Client: The target is the divalent-cation tolerance protein CutA from Micrococcaceae.

Target sequence: MTQTPDAEPAPQSPRHVTVQTTADSSEAAEKLASAVVDAQLAACAQVSEIRSFYRWKGDVHHDPEWLVTFKTTASSAPEVQQMLLEQHPYEEPEIIVQPIISGSPGYLDWVSENSRGTGS

Starting nanobody: EVQLVESGGGLVQPGGSLRLSCAASGFLMFRSAMSWVRQAPGKGLEWVATIRALDGGTDYVDSVKGRFTISRDNAKKSLYLQMNSLRAEDTAVYYCAKTLRRRGYFYSRGQGTLVTVSS

This is the structural model for those sequences.
């Protein structure tokens, strides 16, 4: 990385991110969580039961869903997204990436250490 | 608990018709592409048909085009396969599947229902 002291810095992309998806059963959520963590693409995955309120093809739905939150790095996030897209039970799943603006240094180091992939 | 339960199989003569049903529970079927797959005696799994969630479009393996129709009823959480002009080579255990991708991949499937086409 090369920086000039006189240039205005470009907006920095966060080094650590969460990737989030939702699934329609705890079994589906756990399969996605295990796939990503077992591939060492995220340091952890957290599964939460949620209630979703959304519009689908003109109707409003109220459904239980399971939110899966992955802690990973910006560099691994594209592979997490691809794995989620390929294995997701929904035809058009929610898969979003959110920046981690800050965190305890030891925790974030641990995230980096465990988000490098097994086959890269 | 995710469940897929197939029914409607049986013995039928060549040229006959049969309608398979699949009852789904424990997931949001209307959010998923759904498929029928089959396994003939001594053979591997063969993808038969898929119905997409967003546009309701359908795809079929070439050997059943024009004879089979996949459909769903999201309110009843049910998937159907209307099979017409049945042939001996259609003999198989038919499985309802929650599809991971459009063709050939599935996330989960039921126990199956046997269709036997013979004279």
């Amino acid at each position: 990385m090369t920086q000039t002291p006189d240039a205005e810095p470009a907006p920095q992309s966060p080094r650590h991110v969460t990737v989030q998806t939702t699934a329609d059963s705890s079994e589906a959520a756990e399969k996605l969580a295990s796939a990503v963590v077992d591939a060492q693409l995220a340091a952890c995955a957290q599964v939460s039961e949620i209630r979703s309120f959304y519009r689908w093809k003109g109707d409003v739905h109220h459904d239980p869903e399971w939110l899966v939150t992955f802690k990973t790095t910006a560099s691994s996030a594209p592979e997490v997204q691809q794995m989620l897209l390929e294995q997701h039970p929904y035809e058009e799943p929610e898969i979003i990436v959110q920046p981690i603006i800050s965190g305890s240094p030891g925790y974030l180091d641990w995230v980096s250490e465990n988000s490098r992939g097994t086959g890269s | 608990e995710v469940q897929l339960v197939e029914s409607g199989g049986g013995l039928v003569q060549p040229g006959g018709s049969l309608r398979l049903s699949c009852a789904a529970s424990g997931f949001l079927m209307f959010r998923s592409a759904m498929s029928w797959v089959r396994q003939a005696p001594g053979k591997g799994l063969e993808w038969v048909a898929t119905i997409r969630a967003l546009d309701g479009g359908t795809d079929y393996v070439d050997s059943v085009k024009g004879r089979f129709t996949i459909s769903r009823d999201n309110a009843k959480k049910s998937l159907y396969l209307q099979m017409n002009s049945l042939r001996a080579e259609d003999t198989a255990v038919y499985y309802c599947a929650k599809t991971l991708r459009r063709r050939g991949y599935f996330y989960s499937r039921g126990q199956g229902t046997l269709v036997t086409v013979s004279s």

Consultant: Every structure here, and every gain, loss or lack of effect, is computed rather than measured.

Client: Numbering sequentially along each chain, what happens on changing the binder's glycine 56 to aspartate?

Consultant: Predicted binding is reduced. Gly56, in CDR2, has no steady target contact, and the variant cannot be placed reliably, so contacts do not explain the loss. Added negative charge may suit this acidic site poorly, or the loop may need glycine's flexibility.

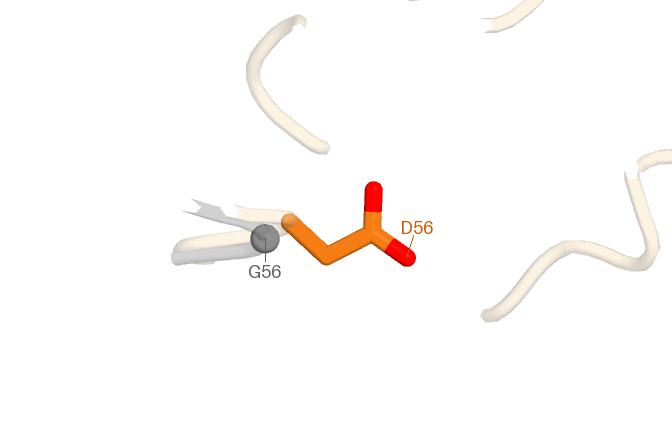
Glycine 56 to aspartate, overlaid on the earlier pose, with old in gray, new in orange and no target residue (blue elsewhere) near enough to draw. Dashes in these pictures mark polar contacts in a single prediction; some don't hold up in repeat predictions, and the text doesn't count them.

Client: And that change together with arginine 101 to glycine?

Consultant: The pair is predicted to impair binding. Arg101, in CDR3, only grazes target Glu86, and the variant's binding position is uncertain. Asp56 could account for the loss by itself.

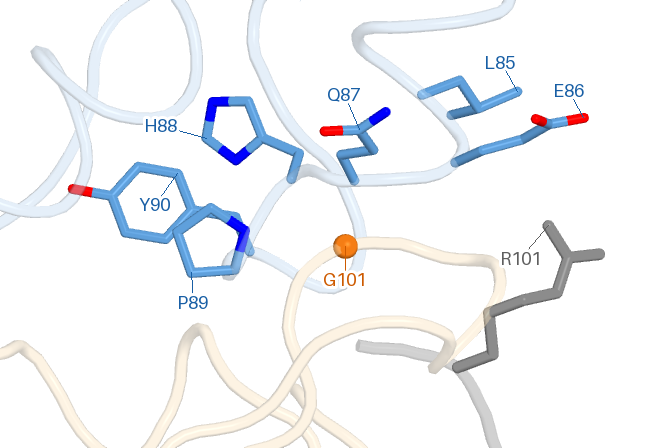
Arginine 101 to glycine, overlaid on the earlier pose, beside target Leu85 through Tyr90.

Client: What about glycine 56 to aspartate with leucine 100 to arginine?

Consultant: Predicted binding falls again. Leu100, in CDR3, rests against target Gln87, while the new arginine's contacts cannot be assigned confidently. With Asp56 present, this says little about Arg100.

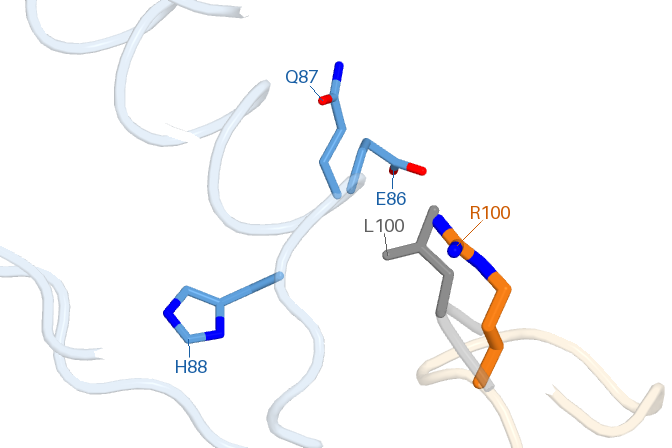
Leucine 100 to arginine, with target Glu86, Gln87 and His88.

Client: Phenylalanine 27 to histidine, with threonine 99 to isoleucine?

Consultant: This is predicted to destabilize the complex. Phe27, in CDR1, lies against target Asp24, and Thr99, in CDR3, brushes target Pro89. No dependable arrangement emerges for the variant, so the cause remains open.

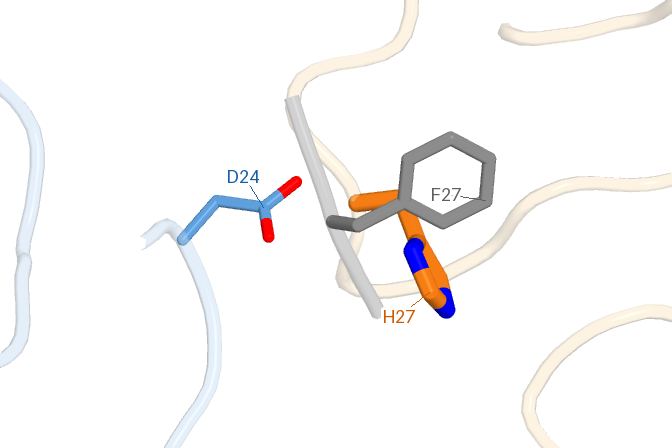
Phenylalanine 27 to histidine, with target Asp24.

Client: How about arginine 31 to methionine and leucine 100 to lysine?

Consultant: Predicted binding is greatly reduced. Arg31, in CDR1, sits among target Tyr54, Trp56 and Tyr90, hydrogen-bonding to Tyr54 and forming a salt bridge with target Glu65. Methionine cannot supply that charge, a plausible cost. However, the variant has no reliable pose, and Leu100 beside target Gln87 changes too.

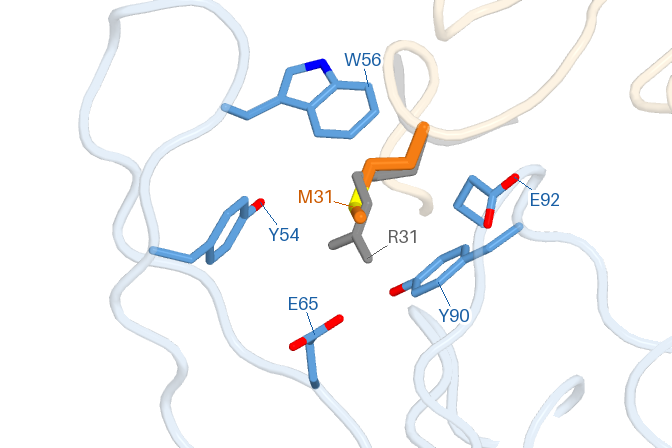
Arginine 31 to methionine, with target Tyr54, Trp56, Glu65 and Tyr90.

Client: What do serine 32 to tyrosine and alanine 33 to arginine do?

Consultant: Together they are predicted to improve binding, and both CDR1 changes are carried forward. Ser32 hydrogen-bonds to the backbone of target Pro89; Tyr32 instead bonds to target Asp24 and lies against Asp24, Pro89 and Tyr90. Where Ala33 hardly reaches target Glu91, Arg33 forms a salt bridge. Broader packing and charge pairing seem to outweigh losses such as binder Arg31's contacts with target Tyr54, though neither change is isolated.

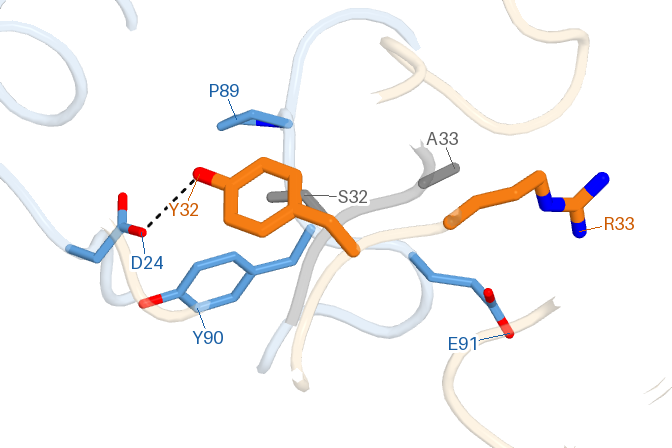
Serine 32 to tyrosine and alanine 33 to arginine, with target Asp24, Pro89, Tyr90 and Glu91.

Client: From there, alanine 53 to tyrosine and arginine 101 to aspartate?

Consultant: Predicted binding is reduced against the best design so far. In CDR2, Tyr53 keeps alanine's contacts with target Glu91 and adds packing against target Trp56 and Glu92. Asp101 loses arginine's faint touch on target His88 and Pro89. Either the ring's bulk or an acid near the target's acidic loop could cancel the value of the extra contacts.

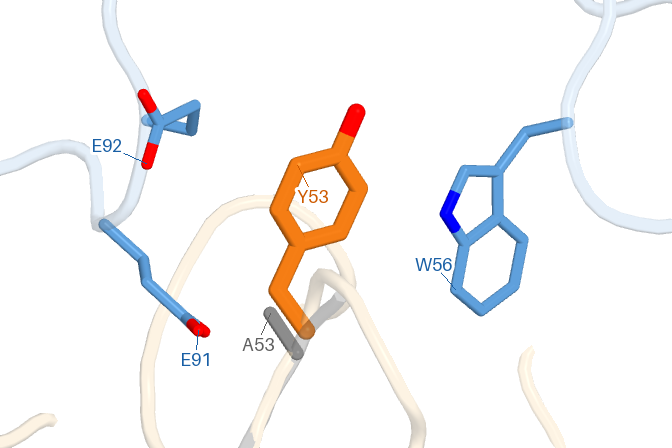
Alanine 53 to tyrosine, with target Trp56, Glu91 and Glu92.

Client: Leucine 28 to tyrosine, with arginine 31 to asparagine?

Consultant: This variant is predicted to impair binding severely, and it has no trustworthy pose. Leu28, in CDR1, fits against target Asp24, Asp63 and Glu65, where tyrosine may be too large. Short, neutral asparagine also cannot replace Arg31's salt bridge to target Glu65.

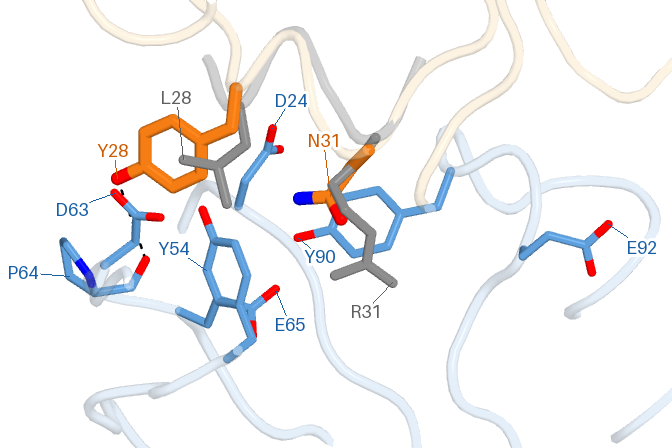
Leucine 28 to tyrosine and arginine 31 to asparagine, with target Asp24, Tyr54, Asp63, Glu65 and Tyr90.

Client: And leucine 28 to asparagine with tyrosine 32 to asparagine?

Consultant: They are predicted to destabilize the complex. Both positions keep their hydrogen bonds to target Asp24, and Asn28 adds one to target Tyr90. But Asn28 loses packing against target Glu65, and Asn32 against target Asp24 and Tyr90. This suggests that filling the surface matters as well as hydrogen bonding.

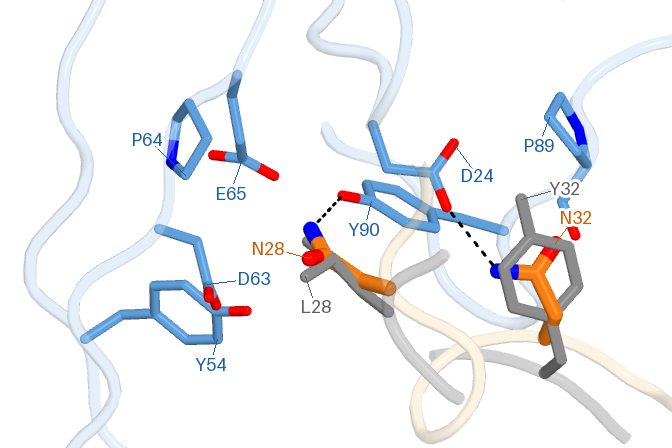
Leucine 28 and tyrosine 32 to asparagine, with target Asp24, Asp63, Glu65, Pro89 and Tyr90.

Client: What about phenylalanine 30 to leucine and arginine 101 to glycine?

Consultant: Predicted binding is improved, making this the best design so far. Leu30, in CDR1, meets the same target residues as phenylalanine: Tyr54, Trp56 and His61. Gly101 replaces arginine's glancing contacts with a backbone-to-backbone hydrogen bond to target Pro89. Glycine may let CDR3 settle closer, but the gain belongs to the pair.

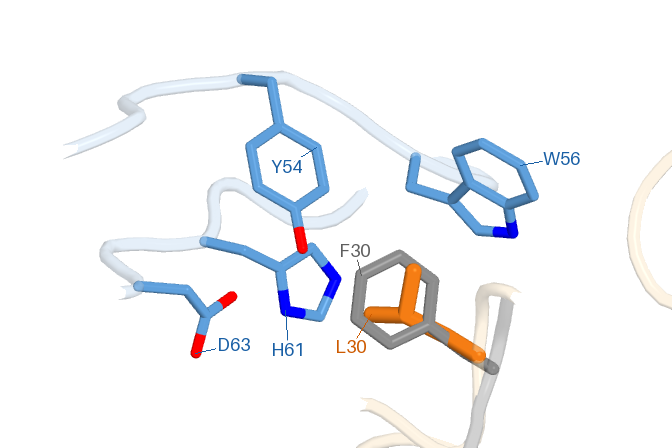
Phenylalanine 30 to leucine, with target Tyr54, Trp56, His61 and Asp63.

Client: Leucine 30 to proline, with leucine 100 to phenylalanine?

Consultant: Predicted binding is essentially unchanged, so neither is kept. Pro30 gives up packing against target Tyr54 and Trp56, retains His61 and gains a backbone hydrogen bond to Trp56. Phe100 covers target Gln87, His88 and Pro89, whereas leucine only skims Pro89. Gains and losses may cancel.

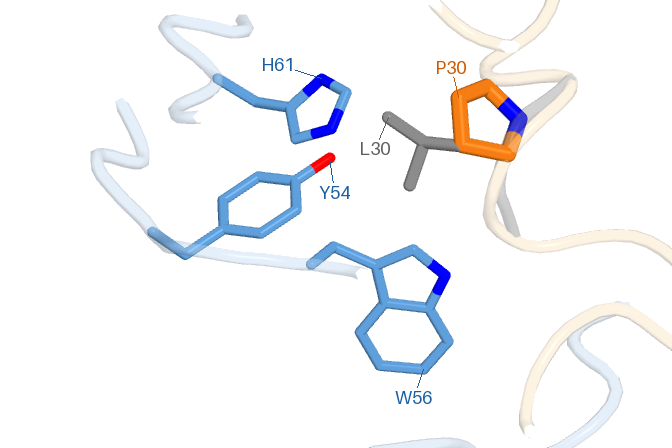
Leucine 30 to proline, with target Tyr54, Trp56 and His61.

Client: What does leucine 100 to arginine do alone?

Consultant: It leaves predicted binding about the same and is not adopted. A marginal contact with target Pro89 gives way to an equally marginal one with target Gln87.

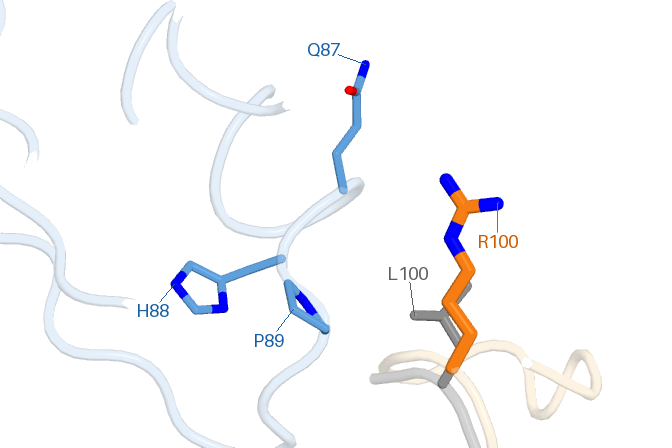
Leucine 100 to arginine, with target Gln87, His88 and Pro89.

Client: How about leucine 28 to histidine and arginine 31 to phenylalanine?

Consultant: Predicted binding drops sharply. His28 gains a hydrogen bond to the backbone of target Pro64 but loses packing against target Glu65. Phe31 lies against target Tyr54 and Tyr90 and keeps the backbone bond to target Glu91, yet loses the salt bridge to Glu65 and the bond to target Glu92's backbone. Aromatic packing seems a poor substitute for arginine's polar contacts, although His28 may share the blame.

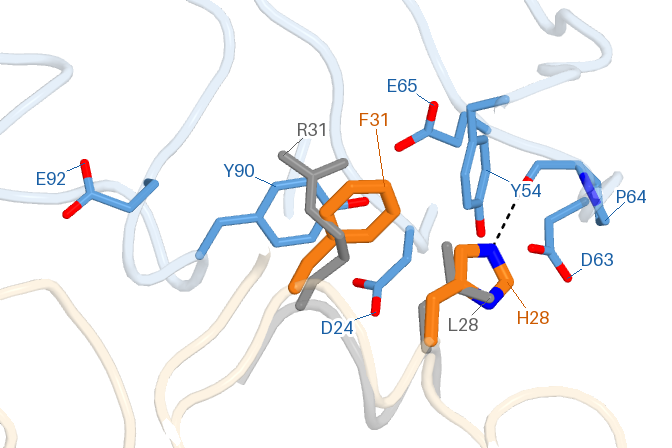
Arginine 31 to phenylalanine and leucine 28 to histidine, with target Tyr54, Pro64, Glu65, Tyr90 and Glu92.

Client: And aspartate 55 to tryptophan?

Consultant: That is predicted to stabilize the complex, and it is carried forward. Asp55, in CDR2, scarcely meets target Lys57, whereas Trp55 rests against target Glu92. Binder Arg52 and Arg31 gain salt bridges to target Glu91 and Asp63, respectively, while some CDR1 contacts lapse. The benefit of this single change may come from new packing, from removing an acid near target glutamates, or both.

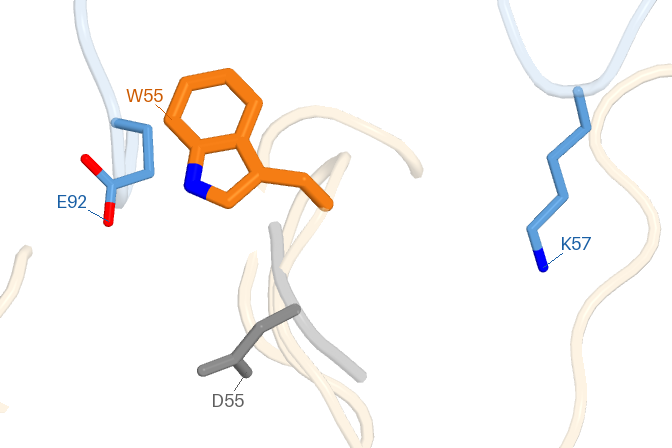
Aspartate 55 to tryptophan, with target Lys57 and Glu92.

Client: Arginine 33 to aspartate, with arginine 102 to glutamine?

Consultant: These are predicted to impair binding greatly. Beforehand, Arg33 pairs with target Glu91, and Arg102, in CDR3, leans on target Leu85. The variant cannot be positioned confidently. Repulsion between Asp33 and that glutamate is a likely cause, but Gln102 may contribute.

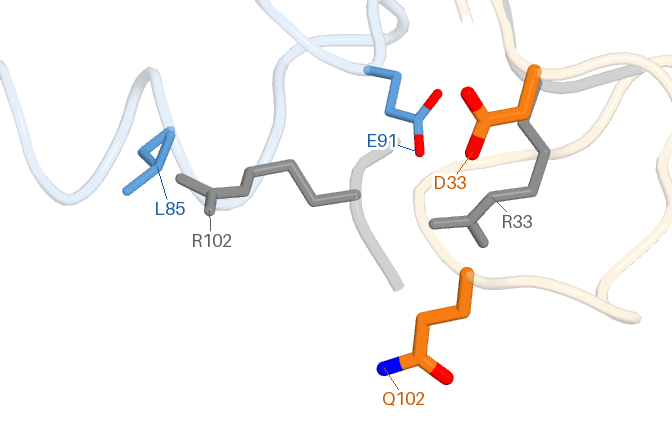
Arginine 102 to glutamine and arginine 33 to aspartate, overlaid on the earlier pose, with target Leu85 and Glu91.

Client: What about leucine 100 to arginine with tyrosine 107 to aspartate?

Consultant: Predicted binding improves, and both CDR3 changes join the best design so far. Arg100 turns leucine's light touch on target Pro89 into packing and hydrogen-bonds to the backbone of target Gln87. Binder position 107 has no steady contact before or after. Since Arg100 alone is neutral in the design without Trp55, its value may depend on Trp55 or Asp107, or Asp107 may help indirectly.

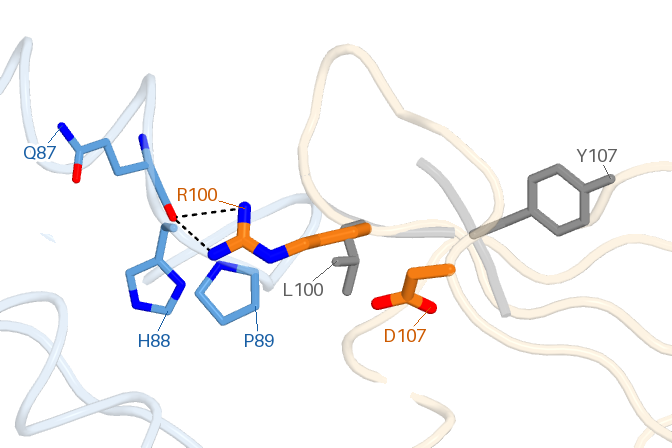
Leucine 100 to arginine and tyrosine 107 to aspartate, with target Gln87, His88 and Pro89.

Client: Arginine 102 to lysine?

Consultant: Predicted binding holds about level, and arginine stays. In this design either side chain forms a salt bridge with target Glu92, suggesting that either positive group serves.

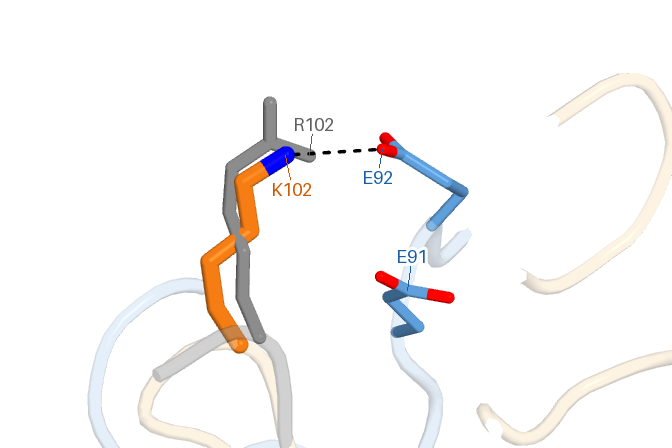
Arginine 102 to lysine, with target Glu91 and Glu92.

Client: And leucine 28 to lysine with arginine 52 to lysine?

Consultant: The pair is predicted to destabilize the complex strongly. Lys28 keeps leucine's contacts and adds salt bridges to target Asp63 and Glu65, but binder Arg31 loses its own bridge to Glu65. In CDR2, Lys52 hardly reaches target Glu91, giving up arginine's packing and salt bridge. Lys28 may compete with Arg31, and Lys52 may be too short; the two effects cannot be separated.

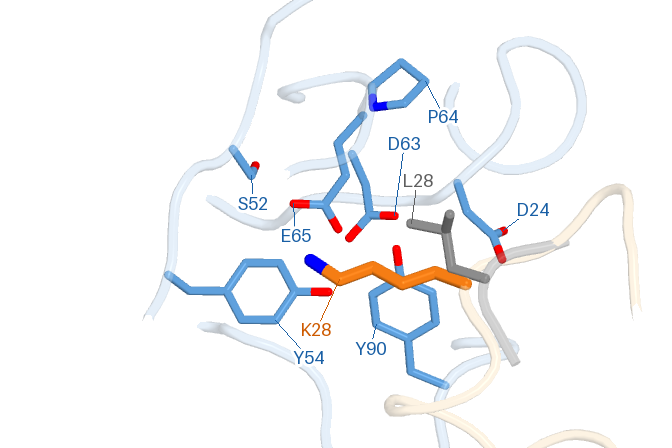
Leucine 28 to lysine, with target Asp24, Tyr54, Asp63 and Glu65.

Client: Which design is best overall?

Consultant: The one carrying Leu30, Tyr32, Arg33, Trp55, Arg100, Gly101 and Asp107. Its predicted binding is far better than the starting nanobody's, and its interface is modelled with confidence.

Final sequence: EVQLVESGGGLVQPGGSLRLSCAASGFLMLRYRMSWVRQAPGKGLEWVATIRALWGGTDYVDSVKGRFTISRDNAKKSLYLQMNSLRAEDTAVYYCAKTRGRRGYFDSRGQGTLVTVSS

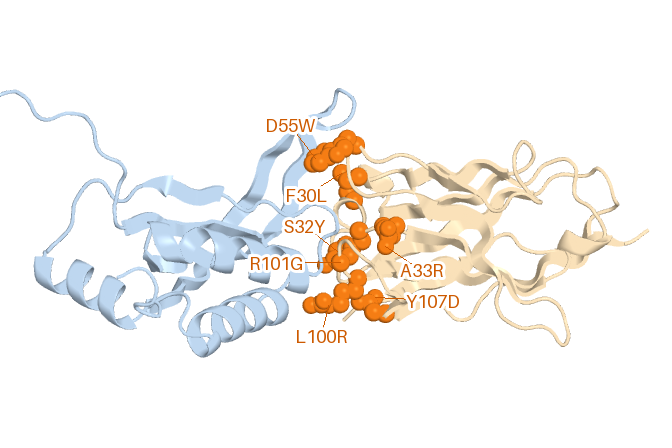
The final complex, with the target pale blue, the binder pale orange and side chains that differ from the start as orange spheres.

Client: So what does this target want from a binder?

Consultant: The predictions favor well-placed positive charges backed by close packing. Binder Arg31 pairs with target Glu65, Arg33 and Arg52 with target Glu91, and arginine or lysine at 102 with target Glu92.

For packing, they favor Leu28 against target Asp24, Asp63 and Glu65, a hydrophobic residue at 30 against target Tyr54 and Trp56, Tyr32 between target Asp24 and Tyr90, and Trp55 beside target Glu92. In CDR3, Arg100 and Gly101 hydrogen-bond to the target's backbone at Gln87 and Pro89.

They argue against aspartate at binder positions 55 and 56, and probably at 33 and 101, although it is accommodated at 107. Every variant replacing Leu28 or Arg31 has reduced predicted binding, severely so for Arg31, though each carries a second change. Added contacts alone are no assurance of a gain, especially where an existing arginine salt bridge is lost.